# Minibinder substitutions against ribosomal-protein-alanine N-acetyltransferase

The target was ribosomal-protein-alanine N-acetyltransferase from Demequina.

Target sequence: MTLETARLLLRPFTTDDAADVHVYASDPAVCRFTDWGPNSTEDTDAWIEVAADAGSPAHWAITLKEDTVGSAGRIPAGTVVGGVGVYGEDRGPLDATPDIRELGWVVRRDLWGRGIATEAVHAVIEALREDDALEQVHARCRPEHKASAKVMAHLGLALDRRVENDIERDGRWMHSDLYVLTLTR

Starting minibinder: MRFDPWRLALHFAAFLKRRGAFRRVALRGPYIYVDGDIRVNIRQIPEAPPEIRRAFEEFLREYR

Predicted structure:
Amino acid sequence: MTLETARLLLRPFTTDDAADVHVYASDPAVCRFTDWGPNSTEDTDAWIEVAADAGSPAHWAITLKEDTVGSAGRIPAGTVVGGVGVYGEDRGPLDATPDIRELGWVVRRDLWGRGIATEAVHAVIEALREDDALEQVHARCRPEHKASAKVMAHLGLALDRRVENDIERDGRWMHSDLYVLTLTR
Amino acid sequence: MRFDPWRLALHFAAFLKRRGAFRRVALRGPYIYVDGDIRVNIRQIPEAPPEIRRAFEEFLREYR
């Protein structure tokens, strides 16, 4: 299963994607506000092993349809430049709330500020609208992560509430802001 | 070796997938989802079902 946008092809991850994934997954700037990383090569290999599942919508690889100029130079067509995770499948993590999916995303640093995350996540949301059982899409970010909040706004998600002590990193508990989009048909 | 919760969950999820005992293994930060119905926080393994606890013991013994 694939999703196509103006600039992107979204597809399942494969084990051949490890090197491309490692570019962003090992970057401390990319991982500043995440609940994972930065990855060692062993971490990236382990993640690919979990994520590579043909036909599963749990993890979408964001790939470029054409050669693209980023802030650190040219990136070839076909490069995996990030991902979109979809959580809360039928038997998923949101406390058996089958009408809700939560999304997470990441884009490599040299493509920030170009609308890539918004474009990719929008395509995933539009695909989710095809499931009549889904009522809402959720996403969360650290309150201080302004770039993520802008992506939420562009996607039409509205701030719903603060989740206190949501994420533990380096022995510290951090808050998240939870954003919600009610799906219309 | 120091294991942050997210890294430990990641490598345990990969271990579970390799063993093939579960049809689905998914990962979100420190949380592992097994067969879609079981959510296991890596910090709460003692409270997990017996097969998950046994798998974790095997995981900790493995030197790969």
């Amino acid at each position: 299963m694939t999703l196509e946008t103006a600039r992107l092809l979204l597809r399942p991850f494969t084990t051949d994607d490890a090197a491309d994934v490692h570019v962003y997954a090992s970057d401390p700037a990319v991982c500043r506000f995440t609940d994972w990383g930065p990855n060692s090569t062993e971490d990236t290999d382990a993640w690919i092993e979990v994520a590579a599942d043909a036909g599963s919508p749990a993890h979408w690889a964001i790939t470029l349809k054409e050669d693209t100029v980023g802030s650190a130079g040219r990136i070839p067509a076909g490069t995996v430049v990030g991902g979109v995770g979809v959580y809360g499948e039928d038997r998923g993590p949101l406390d058996a709330t089958p009408d809700i999916r939560e999304l997470g995303w990441v884009v490599r640093r040299d493509l920030w500020g170009r609308g890539i995350a918004t474009e990719a996540v929008h395509a995933v949301i539009e695909a989710l609208r095809e499931d009549d059982a889904l009522e809402q899409v959720h996403a969360r970010c650290r309150p201080e992560h302004k770039a993520s909040a802008k992506v939420m706004a562009h996607l039409g998600l509205a701030l719903d509430r603060r989740v206190e002590n949501d994420i533990e990193r380096d022995g510290r508990w951090m808050h998240s802001d939870l954003y919600v989009l009610t799906l219309t048909r | 070796m120091r294991f942050d919760p997210w890294r430990l969950a990641l490598h345990f999820a990969a271990f579970l997938k390799r063993r093939g005992a579960f049809r689905r293994v998914a990962l979100r930060g420190p949380y592992i989802y097994v067969d879609g119905d079981i959510r296991v926080n890596i910090r709460q393994i003692p409270e997990a079902p017996p097969e998950i606890r046994r798998a974790f013991e095997e995981f900790l013994r493995e030197y790969r």

Every structure and every verdict on binding below came from computation, not experiment.

## Candidate 1

A26->P was computed to be strongly unfavorable against the starting design, the initial reference. Binder A26, in strand 1, had only grazed target V50, yet the candidate could not be placed reliably. Proline lacks a backbone NH and may have disrupted the strand.

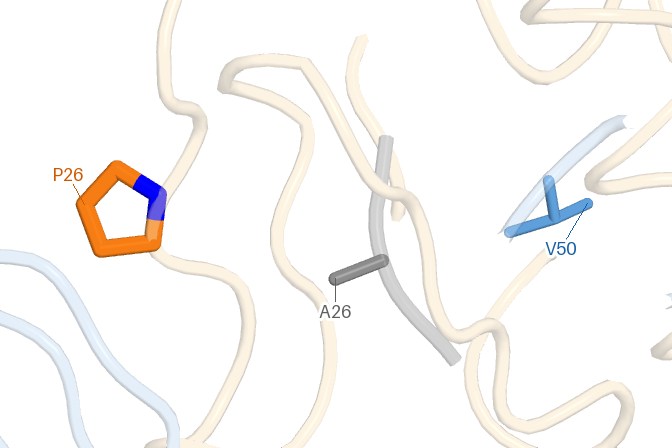
A26->P overlaid on the earlier pose near target V50, with the old side chain gray, the new one orange and target residues blue. Throughout, dashed lines are the polar contacts of just the one model drawn; the discussion ignores those that don't recur across predictions.

## Candidate 2

R19->K/Y33->F was expected to give a stronger binder and became the reference. Position 19, in helix 1, made no lasting target contact with either side chain. In strand 2, Y33 had rested on target G92 and P93, whereas F33 had no consistent partner in this model. Binder A14 gained packing against target E49, but the contacts did not clearly explain the improvement.

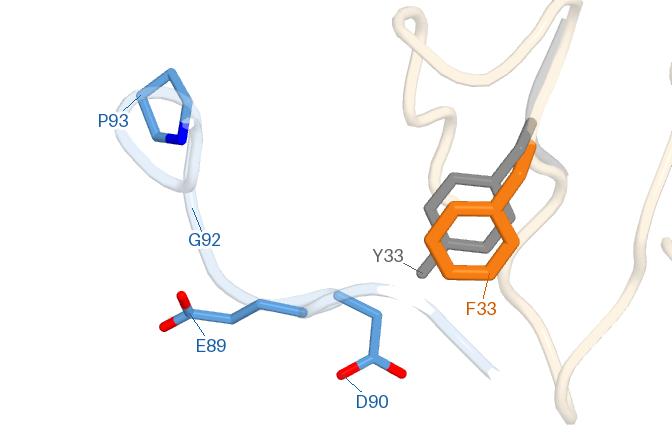
Y33->F beside target E89, D90, G92 and P93.

## Candidate 3

R7->E was computed to be highly unfavorable. From helix 1, binder R7 had hydrogen-bonded to the backbone of target P38 and lain against target D43, forming a salt bridge. With glutamate, no dependable pose emerged. It cannot donate that hydrogen bond and would probably repel D43.

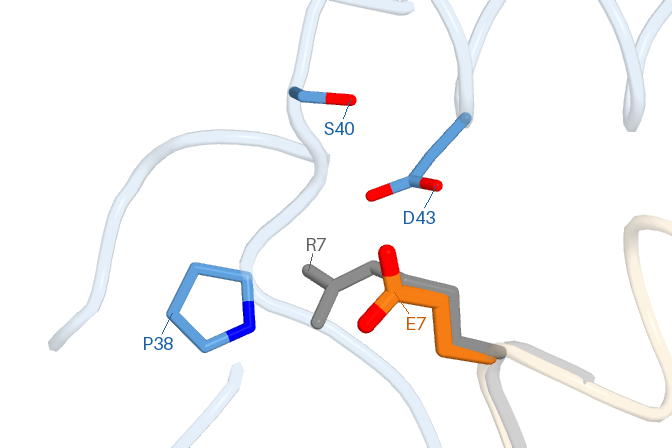
R7->E superposed on the earlier pose, with target P38, S40 and D43.

## Candidate 4

With R7->Q/A14->M, a much weaker binder was expected. Q7 hydrogen-bonded to target D43 but gave up the salt bridge and the bond to target P38. Further along helix 1, M14 packed against target A46 and E49 as alanine had, while binder A13 and K17 gained contacts with target V50. Losing the arginine seemed the likelier cause, although methionine was not tested alone.

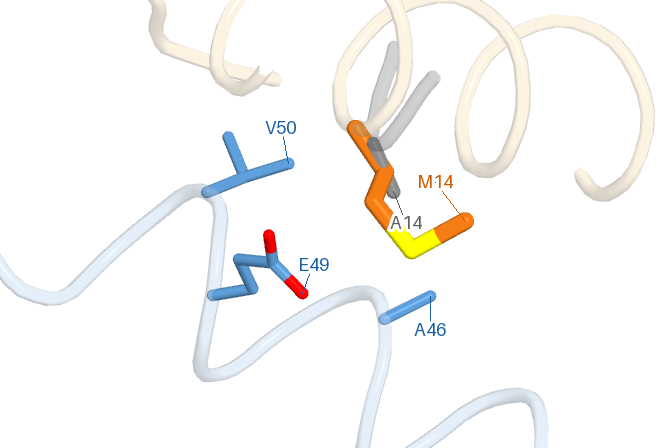
A14->M with target A46, E49 and V50.

## Candidate 5

F15->W/L27->V/P30->N was computed to be favorable and was carried forward as the reference. Position 15, in helix 1, had no stable target contact before or after. In strand 1, L27 had brushed target W47, V50, H59 and Y87, while the smaller valine brushed only V50. Loop residue N30 came just within reach of target E168, and binder R43 gained packing there. The benefit could not be assigned to any one substitution.

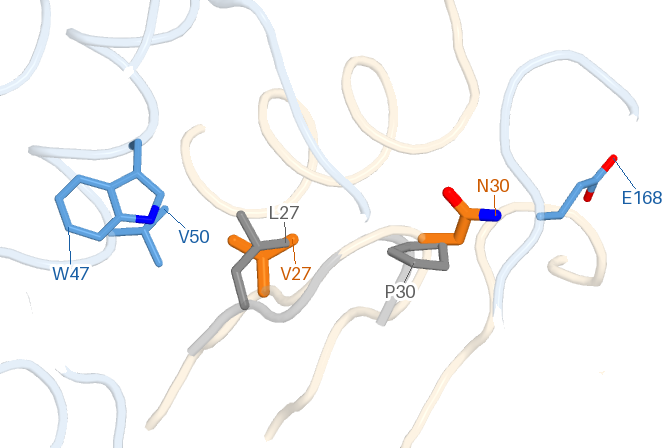
L27->V and P30->N with target W47, V50 and E168.

## Candidate 6

F33->P/R39->Y was expected to make a far weaker binder. In the reference, F33 now lay against target R91, G92 and P93, and proline lost this packing. In strand 3, Y39 traded arginine's salt bridge with target D90 for packing and a hydrogen bond at the backbone of target G88. Binder R43 also stopped packing against target E168. Either a distorted strand 2 or the missing charge pair could have been responsible.

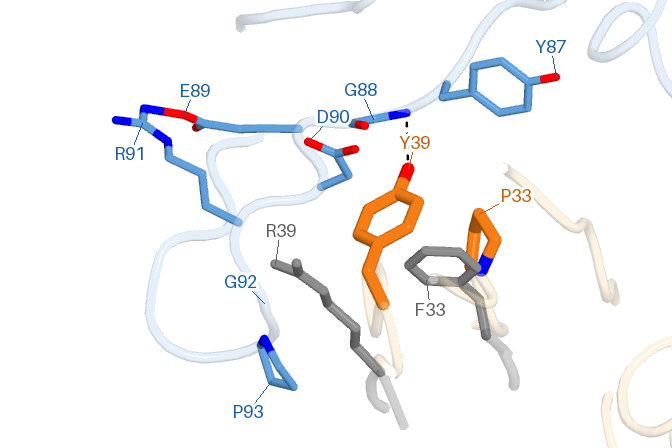
R39->Y and F33->P with the target stretch from Y87 to P93.

## Candidate 7

The combination H11->S/F33->L/G36->D was computed to be very unfavorable, and its pose was uncertain. Binder H11, in helix 1, had packed against target E42 and A46 and hydrogen-bonded to D43, a reach that serine probably lacked. Leucine replaced the ring lying on target R91 to P93. Loop residue G36 had skimmed target P93 and D95, so aspartate there risked charge repulsion.

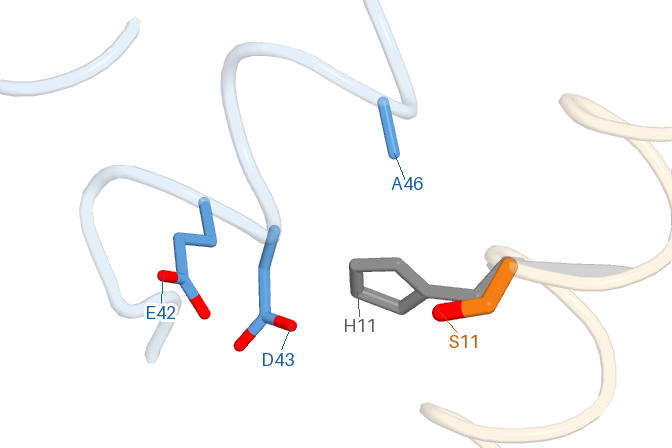
H11->S laid onto the earlier pose, with target E42, D43 and A46.

## Candidate 8

A55->L was computed to be roughly neutral, and the reference was kept. Neither side chain at this helix 2 position engaged the target consistently, so the added hydrophobic bulk apparently had little to offer.

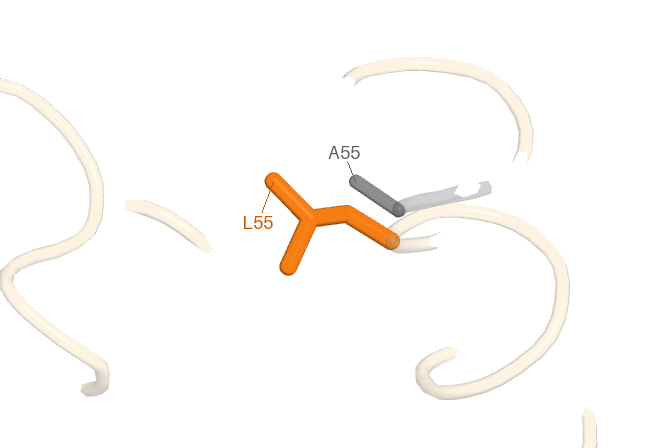
A55->L, with no target residue close enough to draw.

## Candidate 9

A much weaker binder was expected from K17->A/V25->A. Binder K17, in helix 1, had packed against target V50 and hydrogen-bonded to its backbone, whereas alanine merely grazed target E49. In strand 1, V25 had lightly touched target V50, and A25 did the same with V50 and D53. The pose shifted, and binder F33 came off target P93. Lysine's long side chain may have helped hold the helix in position.

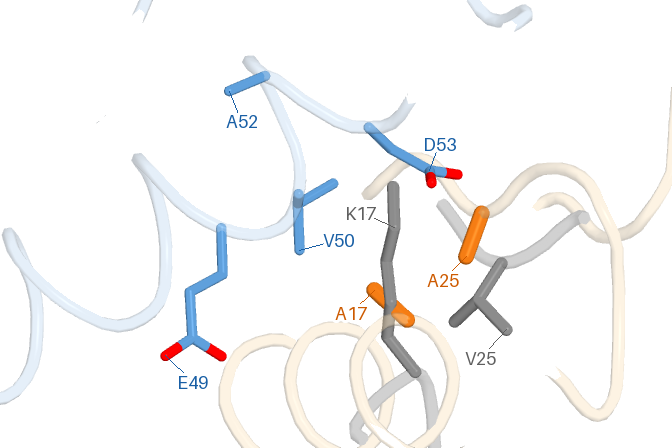
K17->A and V25->A with target E49, V50, A52 and D53.

## Candidate 10

W6->L/H11->N/R28->I was computed to be strongly unfavorable, leaving no trustworthy pose. In helix 1, W6 had covered target W36, G37, P38 and D43, and H11 had met target E42, D43 and A46. From strand 1, R28 had lain along target Y87 and R91. Each replacement was smaller, suggesting a combined loss of surface coverage.

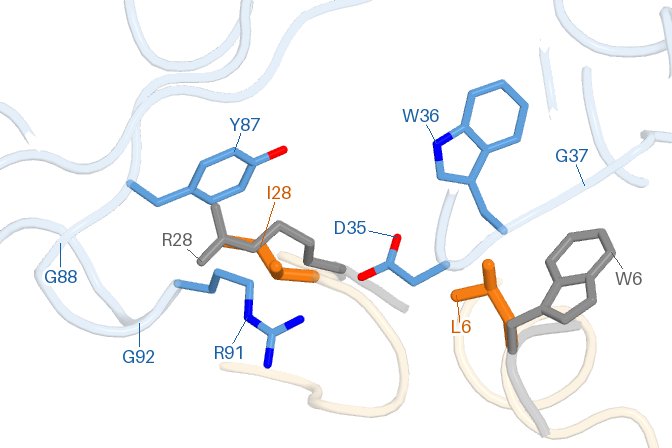
R28->I and W6->L overlaid on the earlier pose, with target D35, W36, G37, Y87, G88, R91 and G92.

## Candidate 11

For R7->L/V25->I/R43->E, the expectation was a far weaker binder. No reliable placement was found. Leucine could not reproduce R7's polar contacts with target P38 and D43, and glutamate reversed the charge of binder R43, a loop residue salt-bridged to target E168. Both seemed more consequential than slightly enlarging V25, which only skimmed target V50.

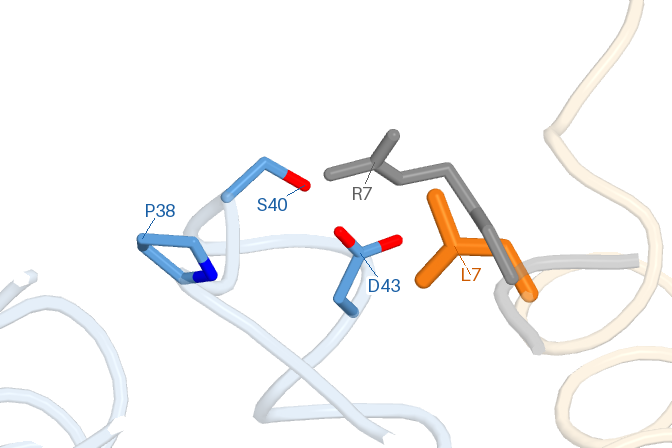
R7->L with target P38, S40 and D43.

## Candidate 12

On its own, R7->Y was computed to be highly unfavorable. The model no longer settled on a credible pose. Tyrosine is large and can donate a hydrogen bond, but it has no positive charge for target D43. Together with the earlier substitutions here, this suggested a need for arginine's charge and its reach to target P38.

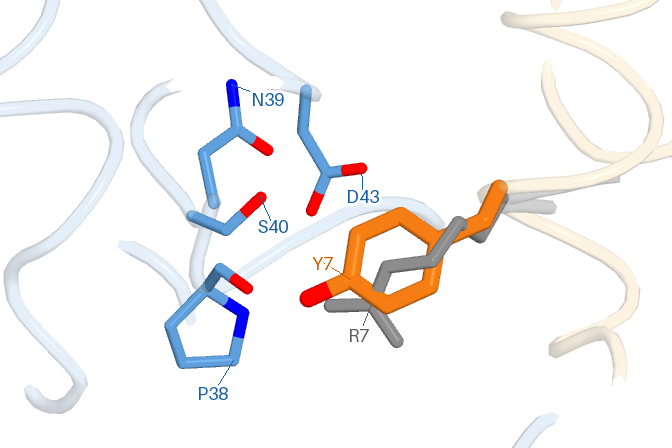
R7->Y superposed on the earlier pose, with target P38, N39, S40 and D43.

## Candidate 13

K17->Y/R43->E was expected to yield a weaker binder. Y17 gave up lysine's contacts with target V50, instead packing against target E49 and D53 and hydrogen-bonding to D53. Binder E43 put a negative charge beside target E168, where a salt bridge had been. As the pose moved, binder H11 lost target A46 and binder F33 lost target P93. Tyrosine's new contacts apparently did not offset these changes.

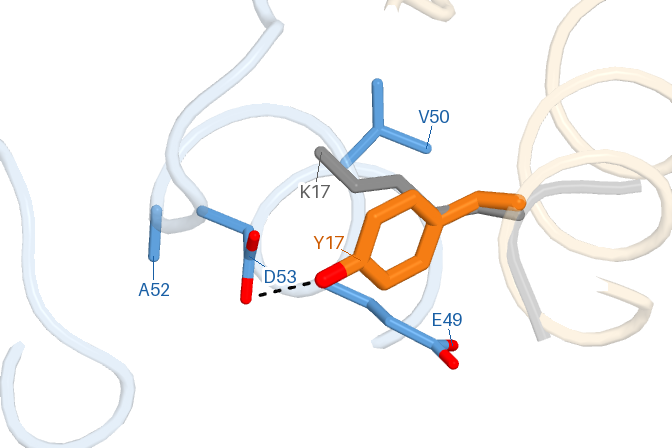
K17->Y with target E49, V50, A52 and D53.

## Candidate 14

F33->A left predicted binding essentially unchanged and was not adopted. Alanine kept the packing against target P93 but lost R91 and G92, while binder K17 gained a hydrogen bond to the backbone of target A52. The aromatic ring thus appeared dispensable, and its removal alone probably did not explain candidates 6 and 7.

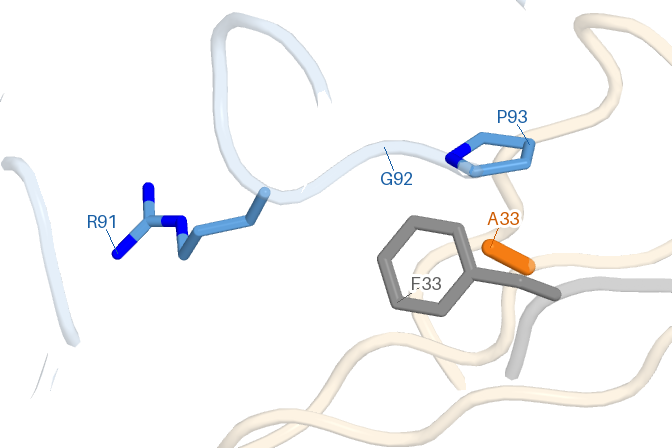
F33->A with target R91, G92 and P93.

## Candidate 15

M1->G was computed to be favorable, and this candidate became the reference. Neither version of the binder's N-terminal residue made a persistent target contact, so the contacts offered no explanation.

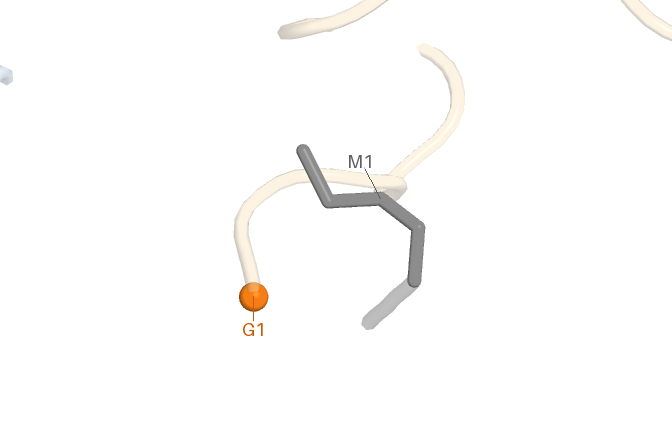
M1->G with the old binder laid onto the new pose and no target residue near enough to draw.

## Candidate 16

K17->R/F33->R was expected to produce a much weaker binder. In this reference, K17 packed against target V50 and formed a salt bridge with target D53. Arginine preserved that charge, though with a bulkier tip, while R33 introduced a positive charge where phenylalanine had touched target R91. Repulsion there was plausible, but with no secure pose it remained a guess.

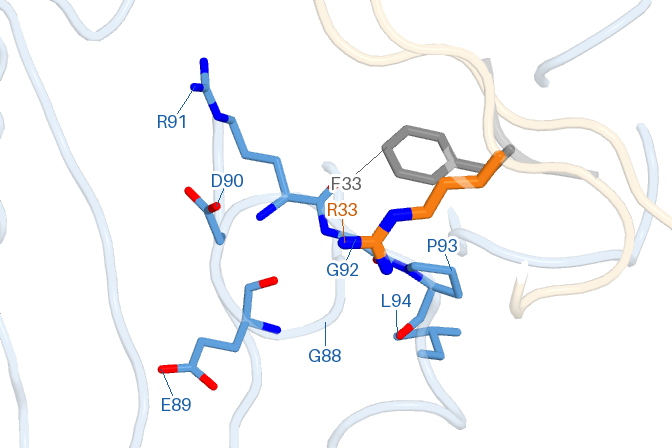
F33->R overlaid on the earlier pose, with the target stretch from G88 to L94.

## Candidate 17

H11->D/R28->S/F33->K was computed to be very unfavorable and gave no convincing pose. Aspartate put a negative charge where H11 had met target E42 and D43. Serine removed binder R28's like-charge pairing with target R91, but was probably too short to retain the packing against Y87 and R91. K33 then brought another positive charge toward R91. The individual effects could not be separated.

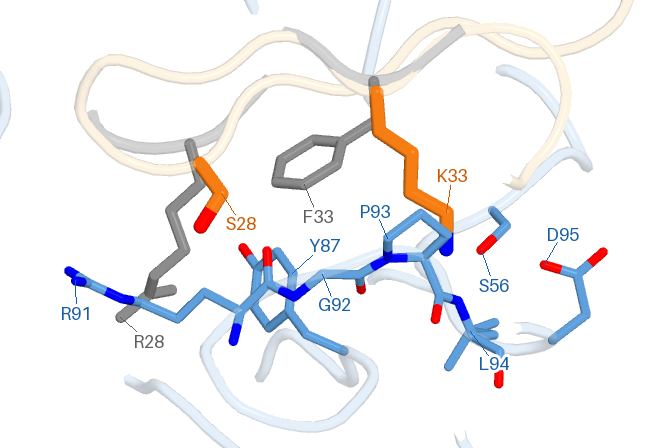
R28->S and F33->K laid onto the earlier pose, with target S56, Y87 and R91 to D95.

## The resulting design

Candidate 15 was the best overall, carrying M1->G/F15->W/R19->K/L27->V/P30->N/Y33->F. It was expected to be a far stronger binder than the start, and its interface was predicted with confidence.

Final sequence: GRFDPWRLALHFAAWLKRKGAFRRVAVRGNYIFVDGDIRVNIRQIPEAPPEIRRAFEEFLREYR

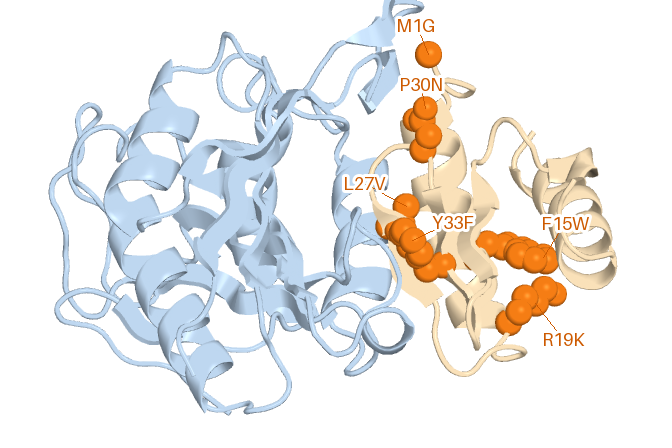
The whole final complex, with the target pale blue, the binder pale orange and side chains that differ from the start as orange spheres.

## What the predictions favored

The predictions favored an intact face of binder helix 1 against the target's acidic helix and the loop before it. R7 had the clearest support, pairing with target D43 and bonding to the P38 backbone, and every candidate that replaced it fared far worse. Large, aromatic W6 covered target W36 and G37, and hydrophobic L10 met target D43, A46 and W47. H11 supplied a ring and a hydrogen bond to target D43, while A14 sat against target A46 and E49. Long, positive K17 and R18 paired with target D53 and E49, respectively.

Beyond the helix, the favored design kept long R28 along target Y87 and R91, with positive R39 and R43 facing target D90 and E168. Binder position 33, over target P93, accepted phenylalanine or alanine. Support for W6, H11, K17, R28, R39 and R43 came only from combined substitutions, and L10 and R18 were never varied.

The predictions argued against proline at strand position 26 and acid at position 7. More tentatively, they disfavored acids at 11, 36 and 43, and proline or positive charge at 33. The gains all came with the helix 1 contact residues preserved and substitutions confined to the edge of the interface or beyond it.